Side-chain replacements in a minibinder against tubulin polymerization-promoting protein family member 2

The site on tubulin polymerization-promoting protein family member 2 from Macaca fascicularis poses a problem of mixed chemistry. Its mostly helical surface sets a few hydrophobic side chains among charged and polar ones, so a binder must cover the former while compensating the latter for the water they lose. All structures and effects described here are computed, and none has been confirmed by experiment.

The target sequence is: MASEAEKTFNRFAAFGESSSSGTEMNNKNFSKLCKDCGIMDGKTVTSTDVDIVFSKVKAKNARTITFQQFKEAVKELGQKRFKGKSPDEVLESIYGLMEGKDPATTGATKATTVGAVDRLTDTSKYTGTHKERFDESGKGKGIAGREVMNDNTGYVSGYKGAGTYDKKTK

The starting binder, with 87 residues and three helices, is: NEYLIRRLDVLIVESERIIDMARRSPKRDALADLIRNLESVIRDTRRFLRYARRKGDLLSEEEREMLLILIDVFKMKMDQIYEEMNN

Predicted complex (target, then binder):
């Protein structure tokens, strides 16, 4: 009945919202979903693109979108993200990115297991071997440093190439 | 087209004022992501407006529609920051 994509939508829609039933999603959580799932990559899909699409699909005086409107929004973002694919292939790719995602930091850990197996098996015997299971000392800091260096503060790729190069190379 | 461009110029100035208020708010650390996001929208919109002014009457229908959508985006983002500051 509820698809895996709809389950992910509901999880993000309710995240941090005590009065939310998870059936409607605000702009903040929509942006977070696009970031955490990798739809927003800072190159072809930027934070401005995400805001534009949200505004485009929402009802006129609304502040939230439904899952139907969400599907329309991510299909449009996917056309920018996965050029050359059919609309069905685009939507399938988006659903693949969303499967099993929680509102959490990006990284390899969530991609490897989706967490299900590890959670079920390590409830009690785990403490011994894991050494640094909360390993943020090795990964979080380094990645944060790299992200700071890569901070594009919006959509830089299209503008930098077009504006600057035209004036100099032309 | 000039009318919509002028409305966006006004919204950009108003957005910069709200960002300045948000930076002075006791909640500025919690607002940091929203401020950065709106700054990106401002920067991208200014670039689009330079392009739109250069094109003048040659703007396509879709590019004209983008002006209307951007107006709505600015109103939505300003509302978000204002509400977070008052929360």
């Amino acid at each position: 009945m509820a698809s895996e994509a709809e389950k992910t939508f509901n999880r993000f829609a309710a995240f941090g919202e005590s009065s939310s039933s998870g059936t409607e999603m605000n702009n903040k959580n929509f942006s977070k979903l696009c970031k955490d799932c990798g739809i927003m990559d800072g190159k072809t899909v930027t934070s401005t693109d995400v805001d534009i699409v949200f505004s485009k699909v929402k009802a006129k005086n609304a502040r939230t979108i439904t899952f139907q409107q969400f599907k329309e929004a991510v299909k449009e973002l996917g056309q920018k993200r996965f050029k050359g694919k059919s609309p069905d292939e685009v939507l399938e790719s988006i659903y693949g990115l969303m499967e099993g995602k929680d509102p959490a930091t990006t990284g390899a850990t969530k991609a490897t297991t989706v967490g299900a197996v590890d959670r079920l098996t390590d409830t009690s015997k785990y403490t011994g071997t894991h050494k640094e299971r909360f390993d943020e000392s090795g990964k979080g800091k380094g990645i944060a440093g790299r992200e700071v260096m890569n901070d594009n503060t919006g959509y830089v790729s299209g503008y930098k190439g077009a504006g600057t190069y035209d004036k100099k190379t032309k | 087209n000039e009318y919509l461009i002028r409305r966006l110029d006004v919204l950009i100035v108003e957005s910069e004022r709200i960002i300045d208020m948000a930076r002075r708010s006791p909640k500025r650390d919690a607002l940091a992501d929203l401020i950065r996001n709106l700054e990106s929208v401002i920067r991208d919109t200014r670039r689009f407006l330079r392009y739109a002014r250069r094109k003048g009457d040659l703007l396509s229908e879709e590019e004209r529609e983008m002006l209307l959508i951007l107006i709505d985006v600015f109103k939505m983002k300003m509302d978000q920051i204002y509400e977070e500051m008052n929360n």

Each trial modifies the baseline, the best design so far, and is compared with it. Residues belong to the binder unless marked as the target's.

Trial 1 combines Ser40Gln, Ile69Thr and Asp79Lys, and the prediction flags a possible affinity loss. The binder adopts a different orientation. On helix 2, Ser40 only grazes target Ser47 and Thr48, whereas Gln40 hydrogen-bonds to target Asn152. On helix 3, Thr69 keeps the contacts with target Ile52 and Lys56 and bonds to the target Gly161 backbone, but offers less hydrophobic surface. Lys79 replaces a salt bridge to target Arg63 with a like charge. No single cause can be assigned, and the baseline stands.

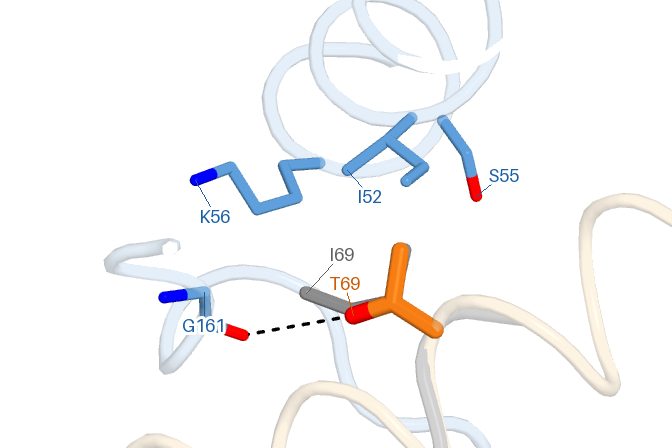
Ile69Thr, with the old side chain gray, the new one orange, and target Ile52, Ser55, Lys56 and Gly161 blue. Only one of the repeated predictions is pictured each time, with dashes for its possible hydrogen bonds; some don't hold up in repeat predictions, and the text doesn't count them.

In trial 2, Asp20Tyr, Asp79Arg and Glu84Asp add up to a predicted improvement. Position 20, on helix 1, has no lasting partner in either form. Arg79 gives up the salt bridge and lies against target Arg63 despite their shared charge. Asp84, on helix 3, forms a salt bridge with target Lys28, which Glu84 hardly meets. That new pair plausibly helps, although it is not tested alone. All three replacements enter the baseline.

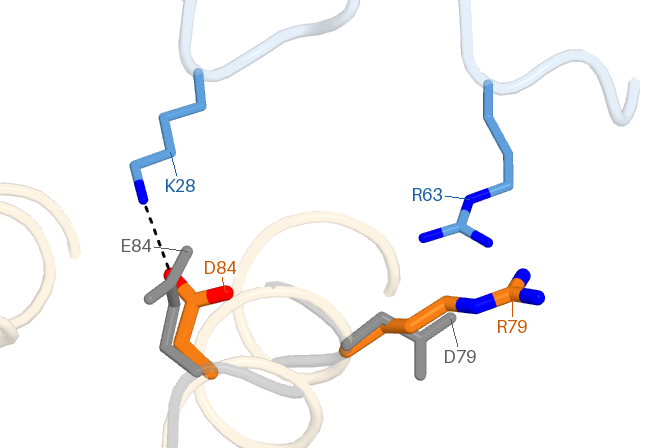
Asp79Arg and Glu84Asp with target Lys28 and Arg63.

For trial 3, Arg79Thr with Gln80Glu, the computed call is no difference. Thr79 leaves target Arg63 and bonds to the backbone of target Gly154 and Tyr155. Glu80 keeps the glutamine's contact with target Lys28 and adds a bond to its backbone. Meanwhile Asn37, on helix 2, loses its hydrogen bonds to target Ser47 and Asp51, so gains and losses may cancel. Neither replacement is kept.

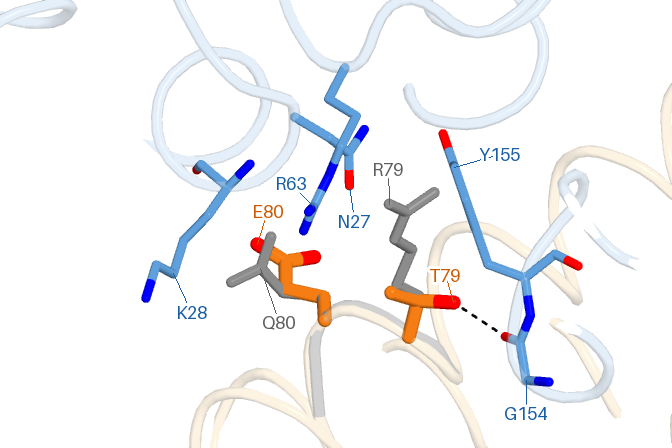
Arg79Thr and Gln80Glu with target Lys28, Arg63, Gly154 and Tyr155.

The verdict on trial 4, Ser40Arg with Arg79Glu, is essentially unchanged predicted binding. Arg40 turns a glancing contact into a hydrogen bond with target Ser47, and Glu79 restores a salt bridge to target Arg63. Both look chemically favorable, so the contacts do not explain the absence of a gain. The baseline is retained.

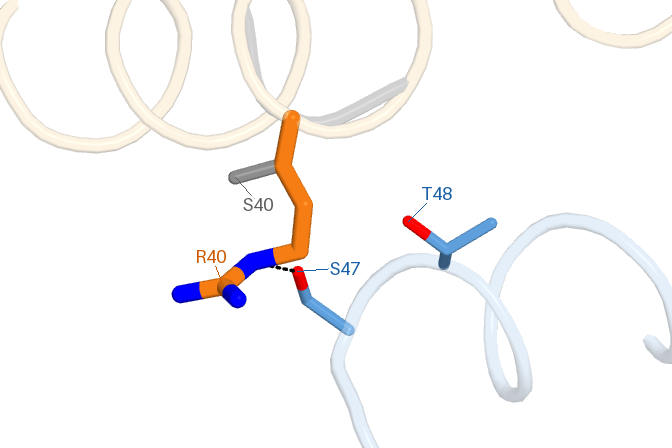
Ser40Arg with target Ser47 and Thr48.

Trial 5 sets Asn37Tyr, Asp44Asn and Glu83Gln against the target, and the prediction is strongly unfavorable. In a rearranged complex, the bulky Tyr37 still bonds to target Asp51 and spreads across target Ser47, Thr48 and Ile143 to Gly145. Asn44, on helix 2, abandons the aspartate's hydrogen bond to target Thr48 for contacts around target Leu120. Gln83 loses the salt bridge from helix 3 to target Arg63. The new contacts apparently cannot replace the old polar arrangement, and the variant is dropped.

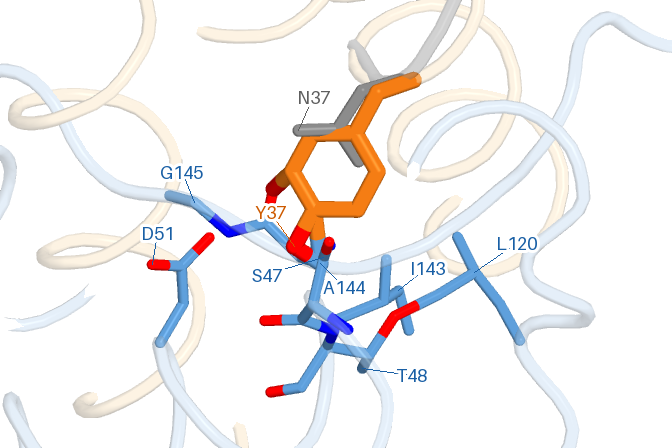
Asn37Tyr with target Ser47, Thr48, Asp51 and Ile143 to Gly145.

In terms of predicted binding, the trial 6 variant, carrying Arg24Leu, Met66Trp and Val73Ser, is severely impaired. Position 24 on helix 1 stays outside the interface. On helix 3, Met66 rests against target Ile52, but Trp66 does not, and Leu70 loses that contact too. Ser73 remains beside target Asp51 and adds a hydrogen bond to it. Disruption of the hydrophobic cover over target Ile52 is a likely cause, though the replacements are not separated. None is kept.

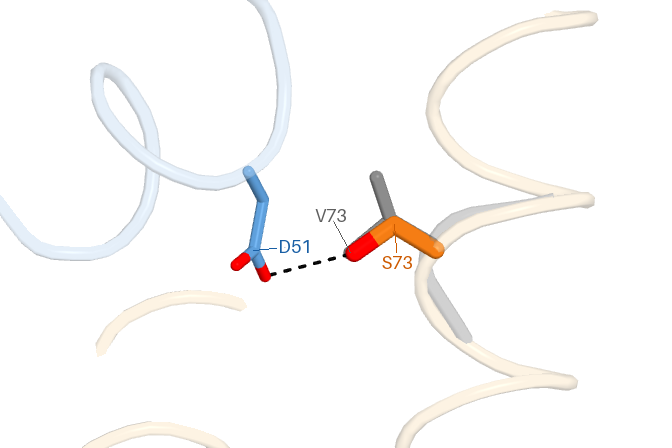
Val73Ser with target Asp51.

Trial 7 introduces Asp33Tyr and Asp44Gln on helix 2, and the prediction flags little effect on affinity. Tyr33 reaches target Lys35, where Asp33 has no regular partner. The longer Gln44 stays against target Thr48 but moves its hydrogen bond to target Thr46, while Asn37 loses its bond to target Asp51. The exchange appears roughly even, and the baseline stands.

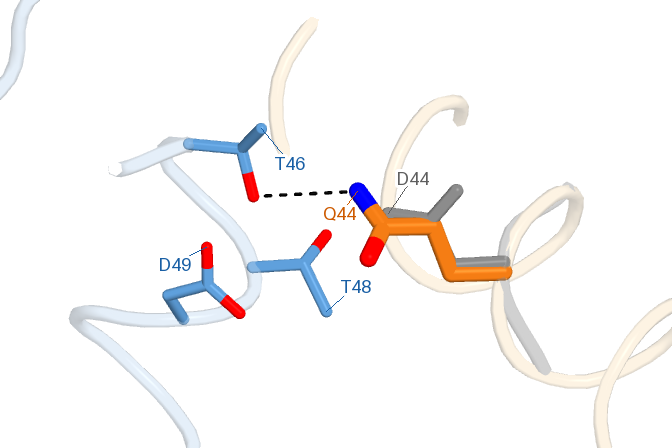
Asp44Gln with target Thr46, Thr48 and Asp49.

In trial 8, Tyr3Glu and Tyr20Asp amount to a neutral change in the prediction. Neither helix 1 position engages the target consistently, whether aromatic or acidic. Because Tyr20Asp undoes part of trial 2, that earlier gain more probably comes from positions 79 or 84. The baseline keeps both tyrosines.

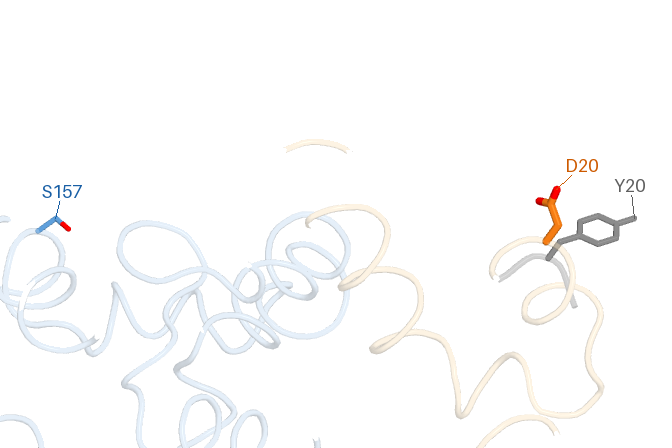
Tyr20Asp with target Ser157.

For trial 9, Asn37Glu with Arg79Glu, the computed call is better. The binder sits differently, and Glu79 pairs with target Arg63 in place of a like charge. Glu37 gives up the asparagine's hydrogen bonds to target Ser47 and Asp51 and brings a negative charge near that aspartate. Since Arg79Glu brings no gain in trial 4, Glu37 is the likelier contributor, although its contacts do not explain why. Both replacements are carried forward.

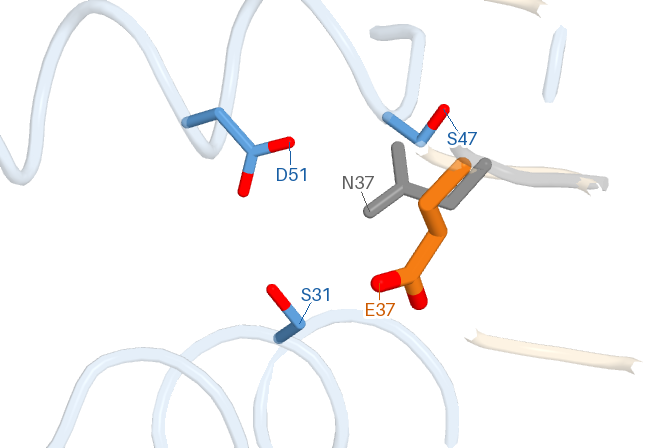
Asn37Glu with target Ser31, Ser47 and Asp51.

The verdict on trial 10, Arg24His with Tyr82Ile, is about the same predicted binding. Position 24 again finds no partner. Ile82, on helix 3, meets target Tyr159, whereas Tyr82 makes no persistent contact. Helix 1 picks up contacts with target Lys141, Met149 and Tyr155, perhaps offset by the loss of the salt bridge from Glu79 to target Arg63. The baseline is unchanged.

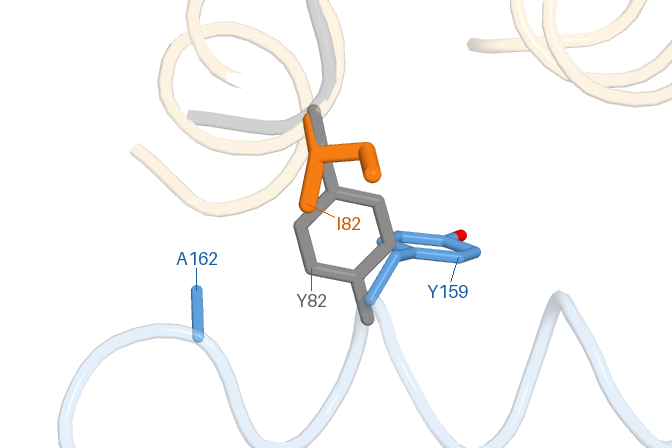
Tyr82Ile with target Tyr159 and Ala162.

Trial 11 presents Arg17Asp and Glu83Asp to the target, with an unfavorable predicted result. On helix 1, Arg17 skims target Met149, Asn152 and Val156, and Asp17 only brushes target Tyr126. Asp83 preserves the salt bridge to target Arg63. The shorter reach at 83 or the charge reversal at 17 could matter, but the contacts show no clear cause. Both are discarded.

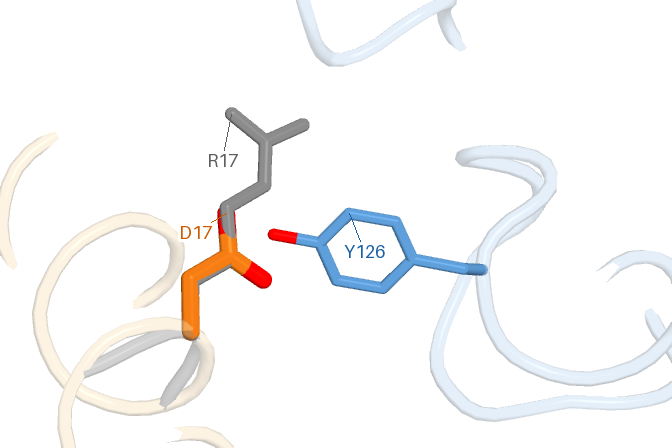
Arg17Asp with target Tyr126.

As to modelled binding, the trial 12 variant with Glu14Asn, Glu79His and Gln80Tyr is little changed. Asn14, on helix 1, loses the glutamate's bond to the target Val148 backbone. His79 still touches target Arg63, but neither it nor Glu83 forms a salt bridge there. Tyr80 extends the contact with target Lys28 to target Asn26, and its broader surface may partly compensate. The baseline stays.

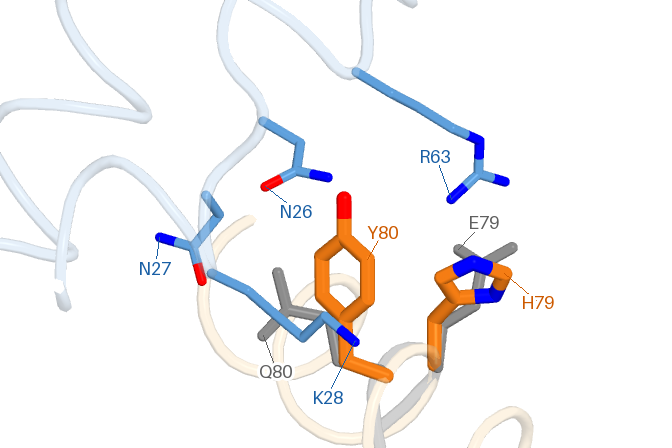
Gln80Tyr and Glu79His with target Asn26, Asn27, Lys28 and Arg63.

Trial 13 makes the reversions Tyr20Asp and Glu37Asn, and the prediction flags a possible affinity loss. Position 20 remains unengaged. Asn37 recovers its hydrogen bonds to target Ser47 and Asp51, while Ser40 loses a backbone hydrogen bond with target Thr48. Given the neutral showing of Tyr20Asp in trial 8, the result points to a preference for Glu37, perhaps through the way helix 2 is seated. The baseline retains Tyr20 and Glu37.

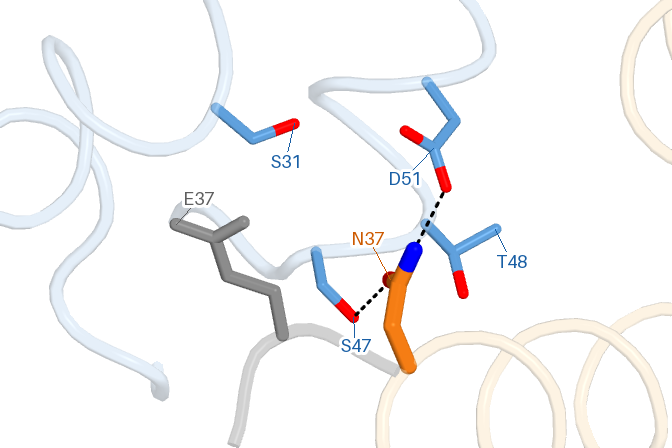
Glu37Asn with target Ser31, Ser47, Thr48 and Asp51.

In trial 14, Arg7Lys and Asp44Tyr sum to a computed neutral change. With the binder reoriented, Lys7 on helix 1 touches target Tyr165, where Arg7 has no stable contact. Tyr44 lacks the aspartate's hydrogen bond to target Thr48 but lies across target Thr48 and Ile52. Added packing may substitute for the polar bond. Neither is adopted.

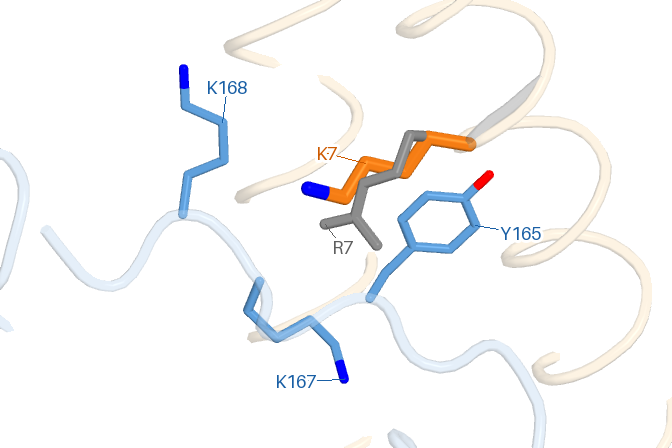
Arg7Lys with target Tyr165, Lys167 and Lys168.

For trial 15, Glu79Asp with Gln80Met, the predicted call is no difference. The shorter Asp79 still forms the salt bridge to target Arg63, though without the glutamate's packing. Met80 keeps the contact with target Lys28 and also leans on target Asn27. The main partners are preserved, which may account for the tie, and the baseline holds.

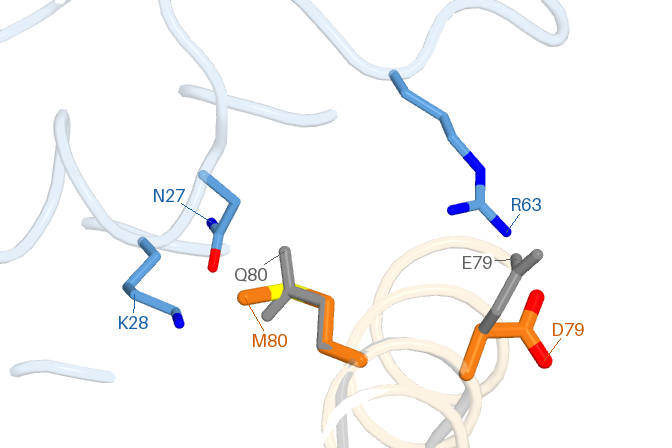
Gln80Met and Glu79Asp with target Asn27, Lys28 and Arg63.

The verdict on trial 16, Glu79Arg with Gln80Asn, is slightly improved predicted binding. In a different binding orientation, Arg79 loses the salt bridge but remains against target Arg63, as arginines can when their flat guanidinium groups stack. Asn80 keeps the contact with target Lys28, and its shorter amide adds a hydrogen bond to target Asn27. That bond may supply the small gain, but it is not isolated. Both replacements join the baseline.

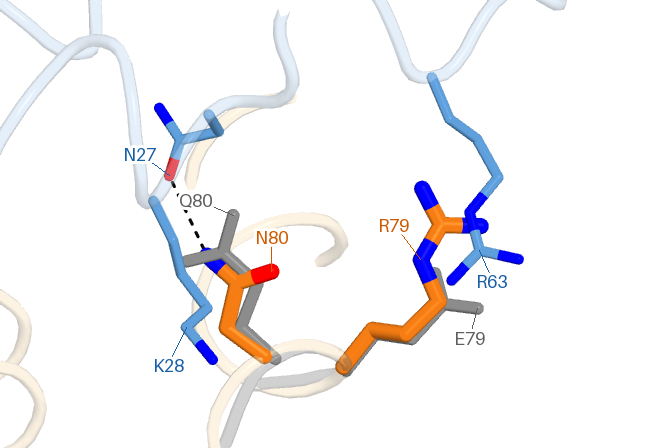
Glu79Arg and Gln80Asn with target Asn27, Lys28 and Arg63.

Trial 17 tests Ile18Arg and Arg79Glu against the target, with no appreciable predicted effect. Position 18 on helix 1 has no sustained contact before or after. Glu79 touches target Arg63 as the arginine does, removing the like charge without forming a salt bridge. This suggests that the sign of the charge at 79 matters little. The baseline is kept.

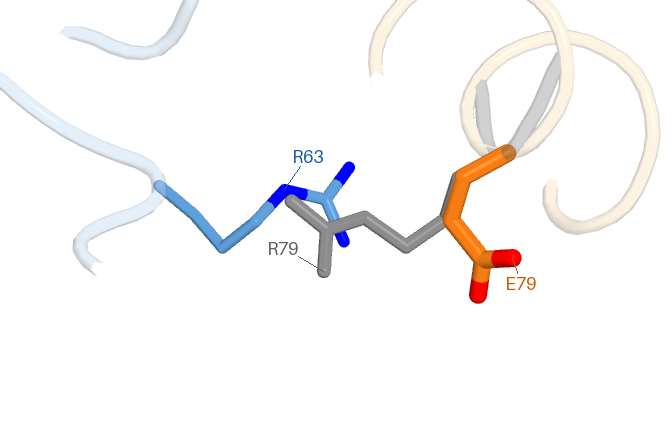
Arg79Glu with target Arg63.

In expected binding, the trial 18 variant with Asp44Ser and Arg54Leu is about unchanged, although the binder is placed differently. The small Ser44 scarcely reaches target Thr48, losing the aspartate's hydrogen bond, and position 54 on helix 2 stays out of the interface. That bond therefore seems dispensable in this setting. Neither replacement is retained.

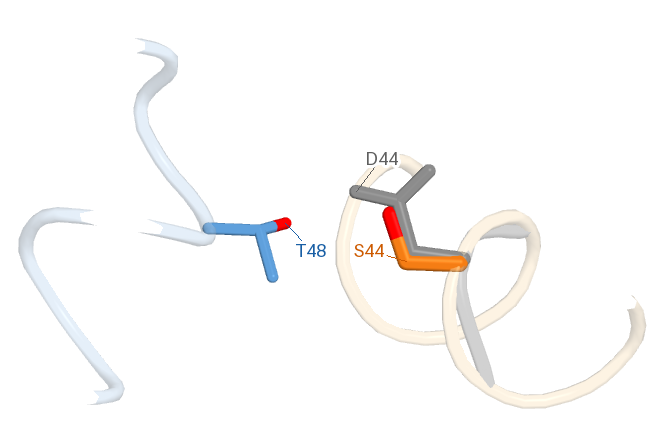
Asp44Ser with target Thr48.

The best design overall is the trial 16 variant, which differs from the start by Asp20Tyr, Asn37Glu, Asp79Arg, Gln80Asn and Glu84Asp. It ranks far above the start in predicted binding, and its interface is modelled with confidence.

Its sequence is: NEYLIRRLDVLIVESERIIYMARRSPKRDALADLIRELESVIRDTRRFLRYARRKGDLLSEEEREMLLILIDVFKMKMRNIYEDMNN

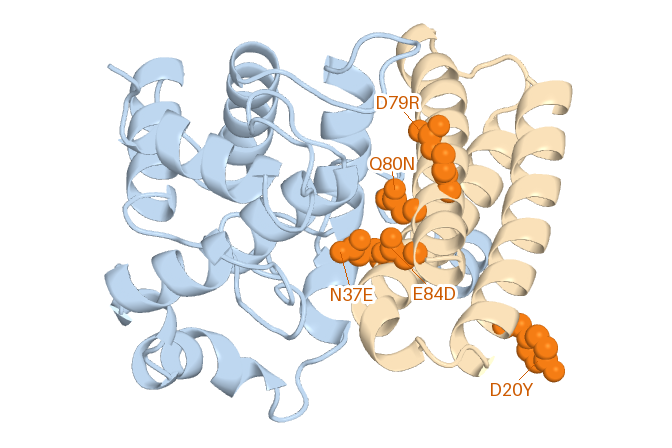
The final complex, with the target pale blue, the binder pale orange and the side chains that differ from the start as orange spheres.

The predictions favor a binder whose helix 3 carries a hydrophobic center bordered by matched polar groups. Met66, Ile69, Leu70 and Val73 cover target Ile52, and Met76 meets target Asn27 and Phe54. Asp72 pairs with target Ser55 and Lys58, and Lys77 with target Asn27 and Asp51, although positions 70, 72, 76 and 77 are never varied. Toward the helix end, the favored combination has Asn80 bonding to target Asn27, Glu83 facing target Arg63 and Asp84 facing target Lys28.

On helix 2, the predictions prefer glutamate to asparagine at 37 despite the nearby target Asp51, with Ser40 bonding to target Thr48. Positions 44 and 79 accept varied side chains, and extra contacts between helix 1 and the target's C-terminal region bring no consistent benefit. The changes to avoid, each seen only in combination, are polar or oversized residues in the hydrophobic center, a bulky aromatic at 37, and shortening or neutralizing Glu83.